# Editing a nanobody against an MJ1316 domain protein

The target is the MJ1316 RNA cyclic group end recognition domain-containing protein from Methanomicrobia.

Target sequence: MGREKGDRMAEFDKGRRHPREILNEIKWRGLDMERCEIEVLHRGAPKDRITLKGSEISLGRSFFARGETMIPYHRILRIWYDGRTVYSRAAR

Starting nanobody, numbered sequentially rather than by an antibody scheme: QVQLQESGGGLVQAGGSLRLSCVASGRTISSDSNVWFRQAPGKERKFVAAIKGDGTYNAESVKGRFTISRDNAKNTVHLQMNSLKPEDTAVYYCHSVNPRLGLSYWGKGTQVTVSS

The two are predicted to dock like this:
């Protein structure tokens, strides 16, 4: 009746959204953070970026943390969920 | 079988308040992520608020106006909606995600209409 399998494709609002808002939605609506990938600016890495798993980070107000490292949300370039792009920072 | 039944929707003038309820049967939802979504006609479904454990999170569009809560004794999730605006008009759906089983459940929805 009101039952669904949990494999209904995750839908995200396609409007402009801050990456903090998208990440909090993934966390709080109970989606799998292991299926979330986050590309961030990272000096010294190939092409100055690295990709993190959503399960590696903790969400804060102005920063998210990876271990002891605090990273501002504005360094996020892209977010994928289950291989689909759900956030992409506009090219400059 | 697991069922989620929403109630509390209706017609209200802008600036008014409504309280939505979602009663779950067939399983205890206290360890789930319990979520409210809404969908306006012809639009995609949008996240509104969630409660998981002792924490809550609201979408920016409703922050400060809506409060999600859970009564575990009654196996019920609530959405208190204050300072309602016409853009809040939508069908509101209760959603529960069981992270251990990888299953999620949807209610049938309750209509909220906010008139100017």
């Amino acid at each position: 009746m009101g039952r669904e399998k949990g494999d209904r494709m995750a839908e995200f609002d396609k409007g402009r959204r801050h990456p903090r808002e998208i990440l909090n939605e993934i966390k709080w609506r109970g989606l799998d953070m292991e299926r979330c990938e986050i590309e961030v600016l990272h000096r010294g890495a190939p092409k100055d970026r690295i990709t993190l798993k959503g399960s590696e980070i903790s969400l804060g107000r102005s920063f998210f943390a990876r271990g002891e490292t605090m990273i501002p949300y504005h360094r996020i370039l892209r977010i994928w969920y289950d291989g689909r792009t759900v956030y992409s920072r506009a090219a400059r | 079988q697991v069922q989620l039944q929403e109630s509390g929707g209706g017609l209200v003038q802008a600036g008014g308040s409504l309280r939505l309820s979602c009663v779950a049967s067939g399983r205890t939802i206290s360890s789930d992520s319990n979520v409210w979504f809404r969908q306006a006609p012809g639009k995609e479904r949008k996240f509104v608020a969630a409660i998981k454990g002792d924490g809550t999170y609201n979408a920016e569009s409703v922050k400060g106006r809506f409060t999600i809560s859970r009564d575990n004794a009654k196996n019920t999730v609530h959405l208190q909606m204050n300072s309602l605006k016409p853009e809040d008009t939508a069908v509101y759906y209760c959603h529960s995600v069981n992270p251990r089983l990888g299953l999620s459940y949807w209610g049938k929805g309750t209509q909220v209409t906010v008139s100017s």

All structures here are computed rather than measured, so every effect on binding should be read as a prediction.

## 1. Positions 33 and 103

The first candidate puts phenylalanine in place of Ser33 in the binder's CDR1 loop, and tyrosine in place of Leu103 in CDR3. Ser33 hydrogen-bonds to the backbone of target Trp28, while Leu103 grazes target Lys5 and Gly6. What do two aromatic rings do here?

Prediction: The pair is predicted to weaken binding greatly, and no reliable pose emerges. Losing the serine's hydrogen bond may contribute, but the edits are not tested separately.

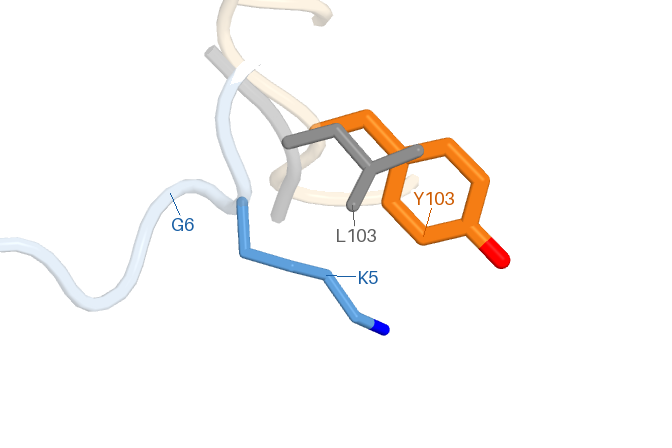
Tyrosine in place of Leu103, overlaid on the earlier pose, with the old side chain gray, the new one orange, and target Lys5 and Gly6 blue. Each close-up shows one of several predicted models, with close polar atoms joined by dashes; the discussion ignores those that don't recur across predictions.

## 2. Position 56

The binder's Thr56, in CDR2, lightly touches target Trp28. What happens with valine in place of Thr56, a methyl group for a hydroxyl?

Prediction: This candidate is a poorer predicted binder, and its placement is uncertain. Since the two side chains are similar in shape, the hydroxyl probably matters.

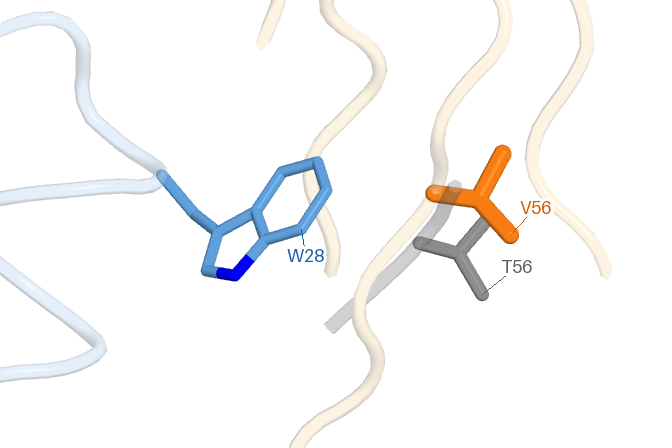
Valine in place of Thr56, with target Trp28.

## 3. Position 52

Also in CDR2, Lys52 lies against target Trp28. How does tyrosine in place of Lys52 suit that aromatic neighbour?

Prediction: The modelled interface deteriorates sharply, leaving no dependable pose. Lysine's flexible chain may fit along the tryptophan in a way that a rigid ring cannot.

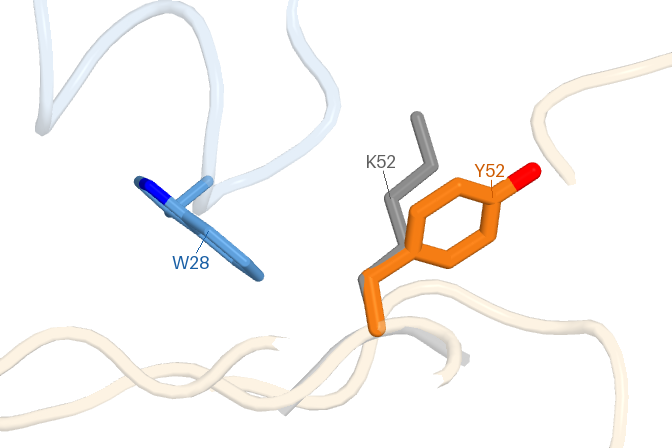
Tyrosine in place of Lys52, overlaid on the earlier pose beside target Trp28.

## 4. Position 52

The reference, the best design so far, is still the starting nanobody, with Lys52 resting on target Trp28. What about isoleucine in place of Lys52?

Prediction: The candidate is predicted to bind far worse and cannot be placed with confidence. Taken with the tyrosine result, this suggests that hydrophobicity cannot replace lysine's reach, flexibility or charge.

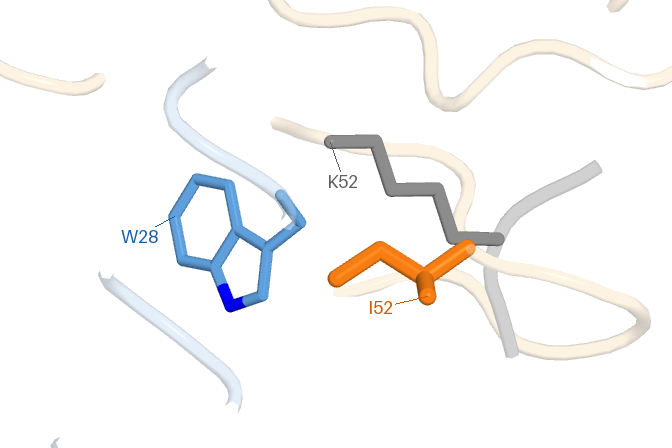
Isoleucine in place of Lys52, with target Trp28.

## 5. Positions 55 and 104

Gly55 in CDR2 brushes target Trp28, and Ser104 in CDR3 skims target Glu4, Lys5 and Gly6. What follows from aspartate in place of Gly55 and glycine in place of Ser104?

Prediction: This is a much poorer predicted binder, with no settled pose. Removing one glycine and adding another could alter both loops, though this candidate cannot separate the effects.

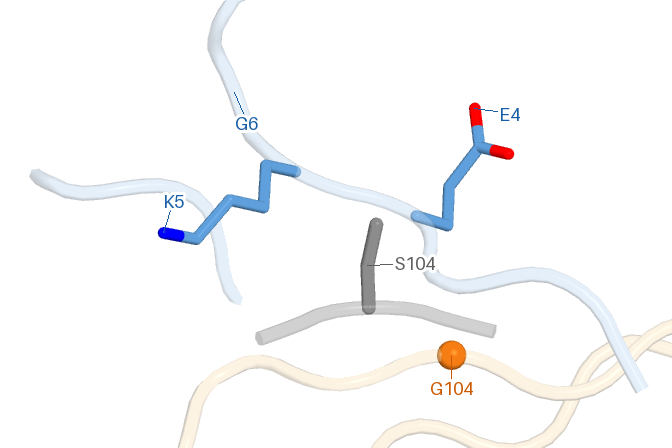
Glycine in place of Ser104, with target Glu4, Lys5 and Gly6.

## 6. Positions 97 and 104

In CDR3, Val97 sits against target Gly30, while Ser104 only just reaches target Glu4, Lys5 and Gly6. How does the binder fare with isoleucine in place of Val97 and glutamate in place of Ser104?

Prediction: Together the edits are predicted to weaken binding severely. No trustworthy pose shows why, so crowding near Gly30 and an ill-placed charge remain guesses.

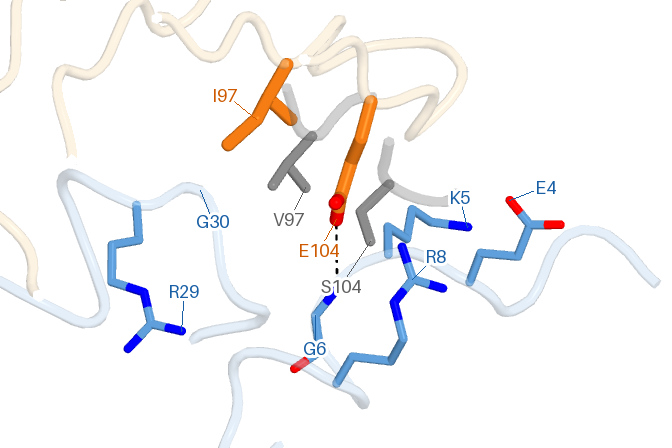
Isoleucine in place of Val97 and glutamate in place of Ser104, with target Glu4, Lys5, Gly6, Arg8, Arg29 and Gly30.

## 7. Position 99

Pro99, in CDR3, makes no lasting contact with the target. Does leucine in place of Pro99 make a difference?

Prediction: The edit is predicted to strengthen binding, and this candidate becomes the reference. Leu99 packs against target Asp32, and binder Tyr105 gains contact with target Gly2. Leucine probably reaches surface that proline cannot, although freeing the backbone from proline's ring may also help.

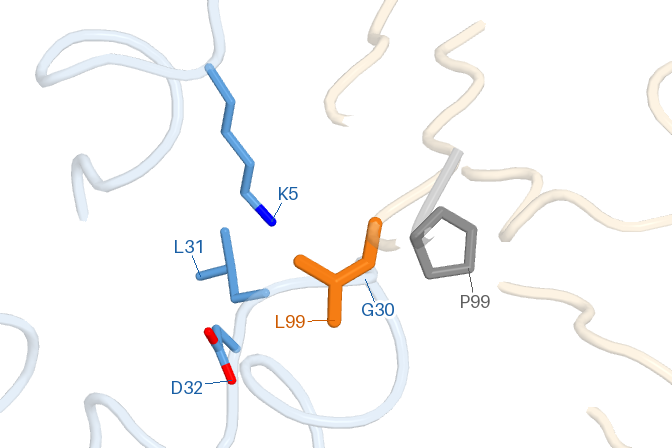
Leucine in place of Pro99, with target Lys5, Gly30, Leu31 and Asp32.

## 8. Position 104

In the new reference, binder Ser104 rests against target Met9. What does glutamate in place of Ser104 do on its own?

Prediction: The candidate is predicted to bind worse, so serine stays. Glu104 still meets Met9, as binder Val97 now does, but binder Arg45 comes close to target Arg8. Repulsion between these positive charges may outweigh the added packing.

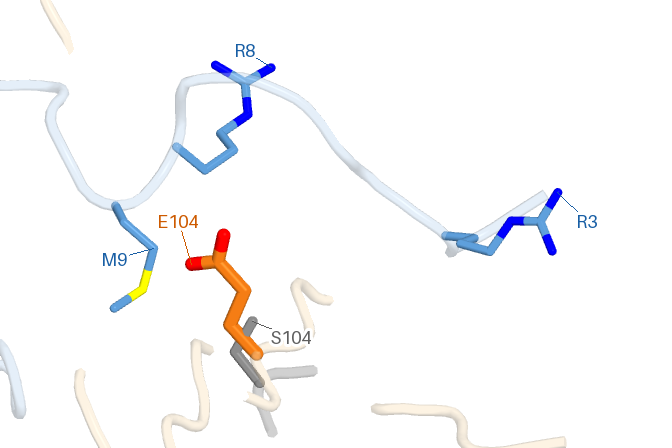
Glutamate in place of Ser104, with target Arg3, Arg8 and Met9.

## 9. Position 102

Gly102, in CDR3, has only glancing contact with target Arg3 and Lys5. What comes of tryptophan in place of Gly102, the largest residue for the smallest?

Prediction: The modelled interface deteriorates badly, and the binder has no clear position. The loop may need glycine's flexibility, or may lack room for the rings.

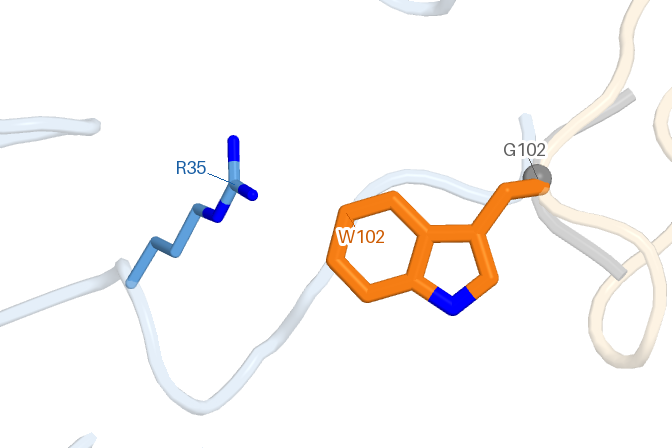
Tryptophan in place of Gly102, overlaid on the earlier pose, with target Arg35.

## 10. Position 55

The binder's Gly55 sits at the fringe of target Trp28. What is the effect of aspartate in place of Gly55, with no accompanying edit?

Prediction: This edit alone is predicted to weaken binding greatly, with no reliable pose. Glycine permits backbone angles that other residues resist, so it may help shape the CDR2 turn.

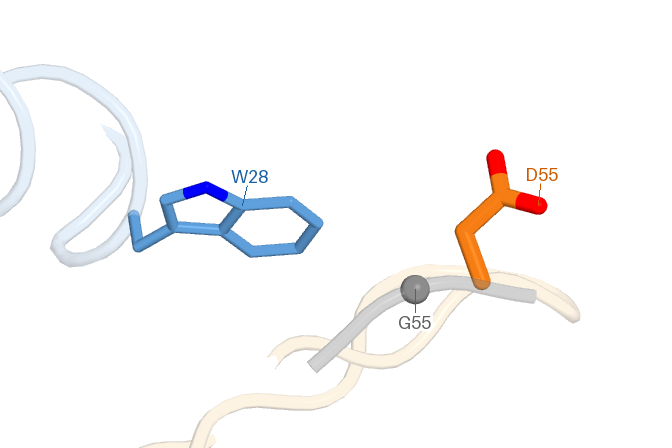
Aspartate in place of Gly55, with target Trp28.

## 11. Position 56

Next along the binder, Thr56 grazes the same target tryptophan. How does CDR2 respond to proline in place of Thr56?

Prediction: The result is a far poorer predicted binder whose placement is unresolved. Like valine, proline lacks the hydroxyl. It also constrains the backbone and removes an amide hydrogen, which may explain the larger loss.

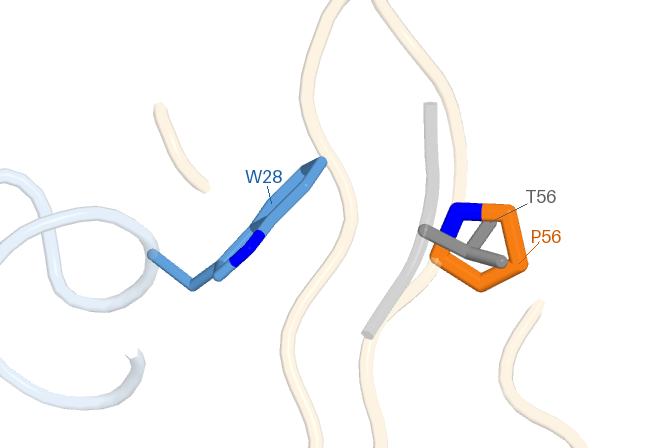
Proline in place of Thr56, with target Trp28.

## 12. Position 57

Tyr57, in CDR2, packs against target Asn24 and Trp28. Serine in place of Tyr57 offers a hydroxyl on a much shorter side chain. What does that change?

Prediction: The candidate is predicted to bind much worse, and no convincing pose is found. The ring likely supplies packing against the target helix that serine is too small to provide.

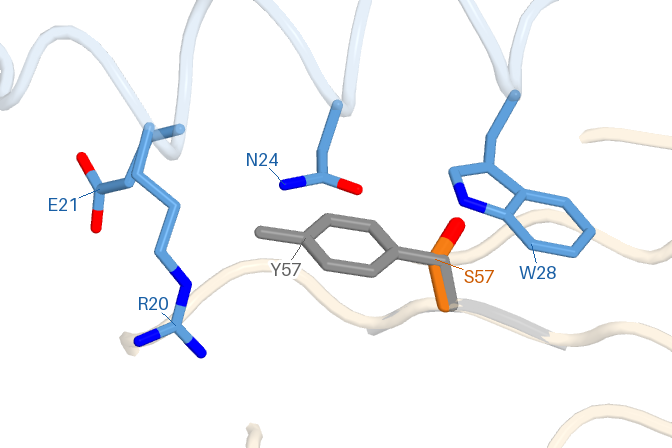
Serine in place of Tyr57, overlaid on the earlier pose, with target Arg20, Glu21, Asn24 and Trp28.

## 13. Positions 99 and 103

In CDR3, Leu99 lies against target Asp32, and Leu103 brushes target Arg3. What is the net effect of glycine in place of Leu99 and aspartate in place of Leu103?

Prediction: The modelled interface deteriorates greatly. Asp103 forms a salt bridge with Arg3, and binder Ser104 gains a backbone-to-backbone hydrogen bond with target Glu4, but Gly99 merely skims target Gly30. Lost packing or a looser loop may outweigh the polar gains, though neither edit can be blamed alone.

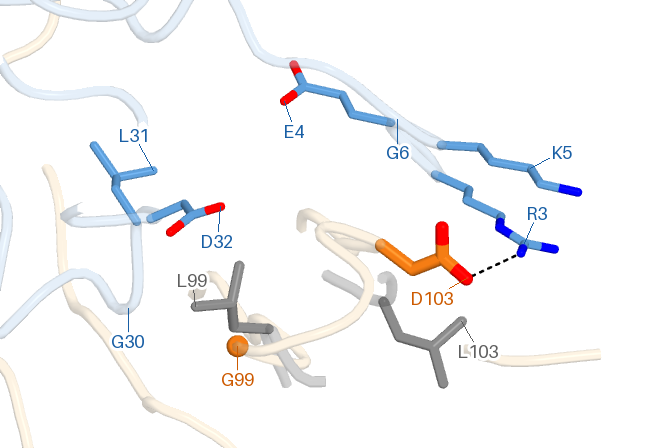
Glycine in place of Leu99 and aspartate in place of Leu103, with target Arg3 to Gly6 and Gly30 to Asp32.

## 14. Position 99

The reference retains Leu99 against target Asp32. How does tyrosine in place of Leu99 compare, being larger and able to donate a hydrogen bond?

Prediction: It is predicted to weaken binding by a wide margin. Tyr99 packs against Asp32 and hydrogen-bonds to it, while binder Lys46 loses its packing with target Asp13. The bulky ring may shift the binder, but the contacts do not fully explain so large a loss.

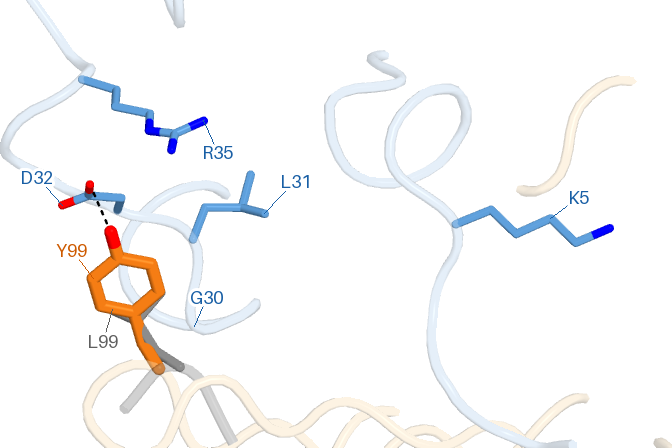
Tyrosine in place of Leu99, with target Lys5, Gly30, Leu31, Asp32 and Arg35.

## 15. Position 105

Tyr105, in CDR3, rests on Gly2 near the target's amino terminus. What happens with isoleucine in place of Tyr105?

Prediction: The candidate is predicted to bind about equally well, and the reference keeps its tyrosine. Ile105 has no persistent target contact, which suggests that the tyrosine's packing contributes little.

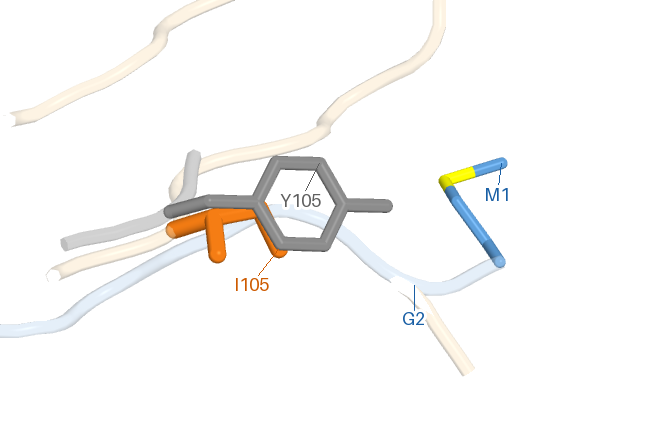
Isoleucine in place of Tyr105, with target Met1 and Gly2.

## 16. Position 59

Ala59, at the end of CDR2, has no consistent contact with the target. Does valine in place of Ala59 matter?

Prediction: This is a better predicted binder, and Val59 joins Leu99 in the reference. The valine just reaches target Glu21, while binder Glu60 loses its packing there and binder Arg45 approaches the like-charged target Arg8. Valine may fill a little spare space, but these contacts give no clear reason for the gain.

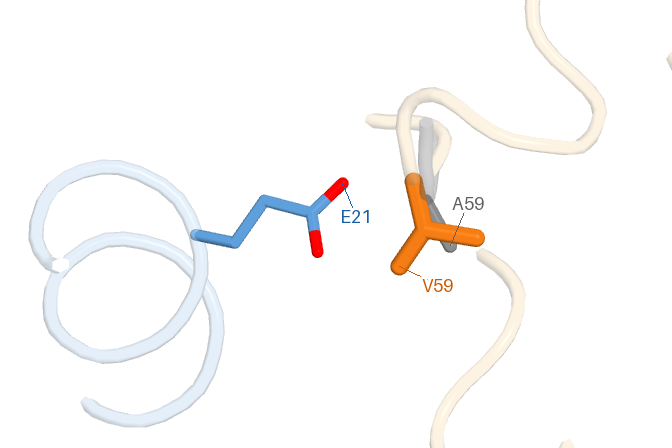
Valine in place of Ala59, with target Glu21.

## 17. Position 50

Ala50, in CDR2, sits directly against target Trp28. What does the somewhat larger, more polar threonine in place of Ala50 do?

Prediction: The candidate is predicted to bind far worse, without a dependable pose. The space beside the tryptophan probably suits a methyl group and little more.

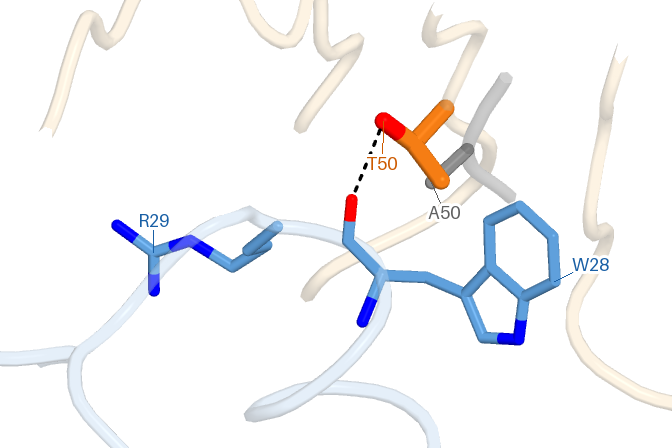
Threonine in place of Ala50, with target Trp28 and Arg29.

## 18. Position 99

In the current reference, binder Leu99 contacts both Leu31 and Asp32 of the target. How does glutamate in place of Leu99 fare?

Prediction: The edit is predicted to weaken binding sharply. Glu99 still packs against Asp32, but brings negative charges together and gives up the Leu31 contact. Binder Tyr105 gains packing with target Arg3, apparently too little to offset the likely repulsion.

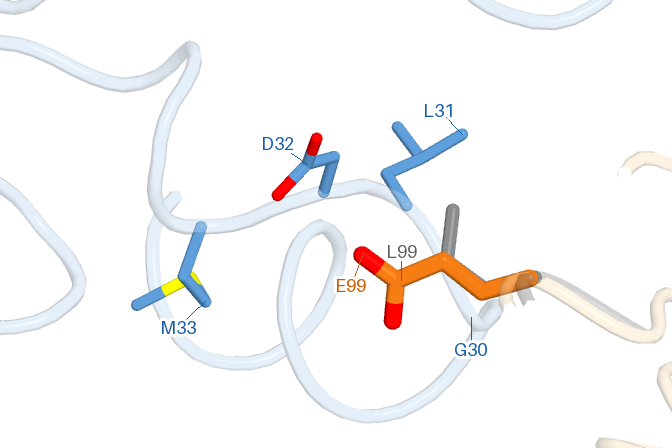
Glutamate in place of Leu99, with target Gly30, Leu31, Asp32 and Met33.

## 19. Positions 56 and 97

Binder Thr56 lightly touches target Trp28, and binder Val97 lies against target Gly30. What results from serine in place of Thr56 together with asparagine in place of Val97?

Prediction: The modelled interface improves, and both edits enter the reference. Ser56 still grazes Trp28, while Asn97 hydrogen-bonds to the backbone of target Arg29 and Gly30. Binder Ser33 gains packing against Arg29 and a hydrogen bond to the Gly30 backbone.

In the binder's framework, Glu44 now packs against target Asp13, Lys46 loses its salt bridge to that residue, and Arg45 is no longer near target Arg8. The new backbone bonds are a plausible cause, with Ser56 preserving a hydroxyl, but neither edit is tested alone.

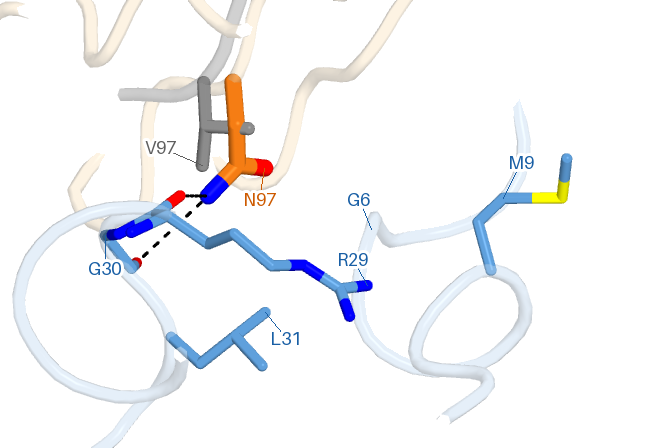
Asparagine in place of Val97, with target Gly6, Met9, Arg29, Gly30 and Leu31.

## What this target wants from a binder

Candidate 19 is the best design overall. It carries Ser56, Val59, Asn97 and Leu99, has a confidently modelled interface, and is predicted to bind far better than the starting nanobody.

Final sequence: QVQLQESGGGLVQAGGSLRLSCVASGRTISSDSNVWFRQAPGKERKFVAAIKGDGSYNVESVKGRFTISRDNAKNTVHLQMNSLKPEDTAVYYCHSNNLRLGLSYWGKGTQVTVSS

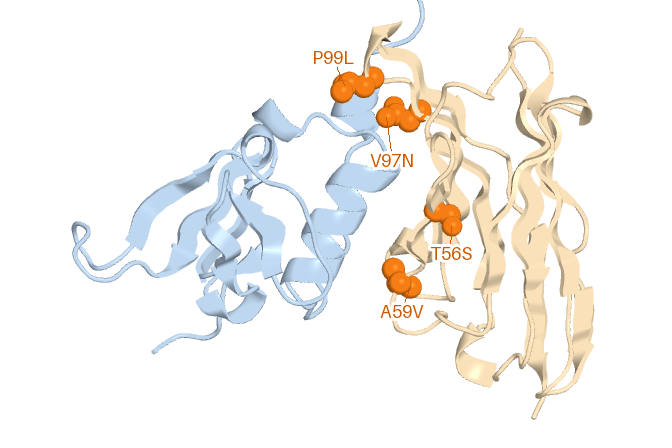
The final complex, with the target pale blue, the binder pale orange, and side chains that differ from the start as orange spheres.

The predictions favor a close fit around target Trp28 and Arg29. On the binder, that means small Ala50, long and flexible Lys52, and aromatic Tyr57 against the tryptophan, supported by glycine at 55 and a small hydroxyl-bearing residue at 56. Binder Val35, Phe37 and Phe47 pack against Arg29, and Glu44 and Lys46 meet target Asp13, although no edit tests these positions.

Along the target backbone from Trp28 to Gly30, the favored design offers compact hydrogen-bonding side chains, Ser33 and Asn97. At binder positions 99 and 59, the predictions prefer moderate aliphatic side chains: leucine against target Asp32 and valine against target Glu21. Binder position 105 appears more tolerant.

The predictions argue against reshaping the CDR2 packing around target Trp28, placing tryptophan at binder position 102, tyrosine at 99, or glutamate at 99 or 104. They favor a new hydrogen bond or salt bridge only when the surrounding fit is preserved.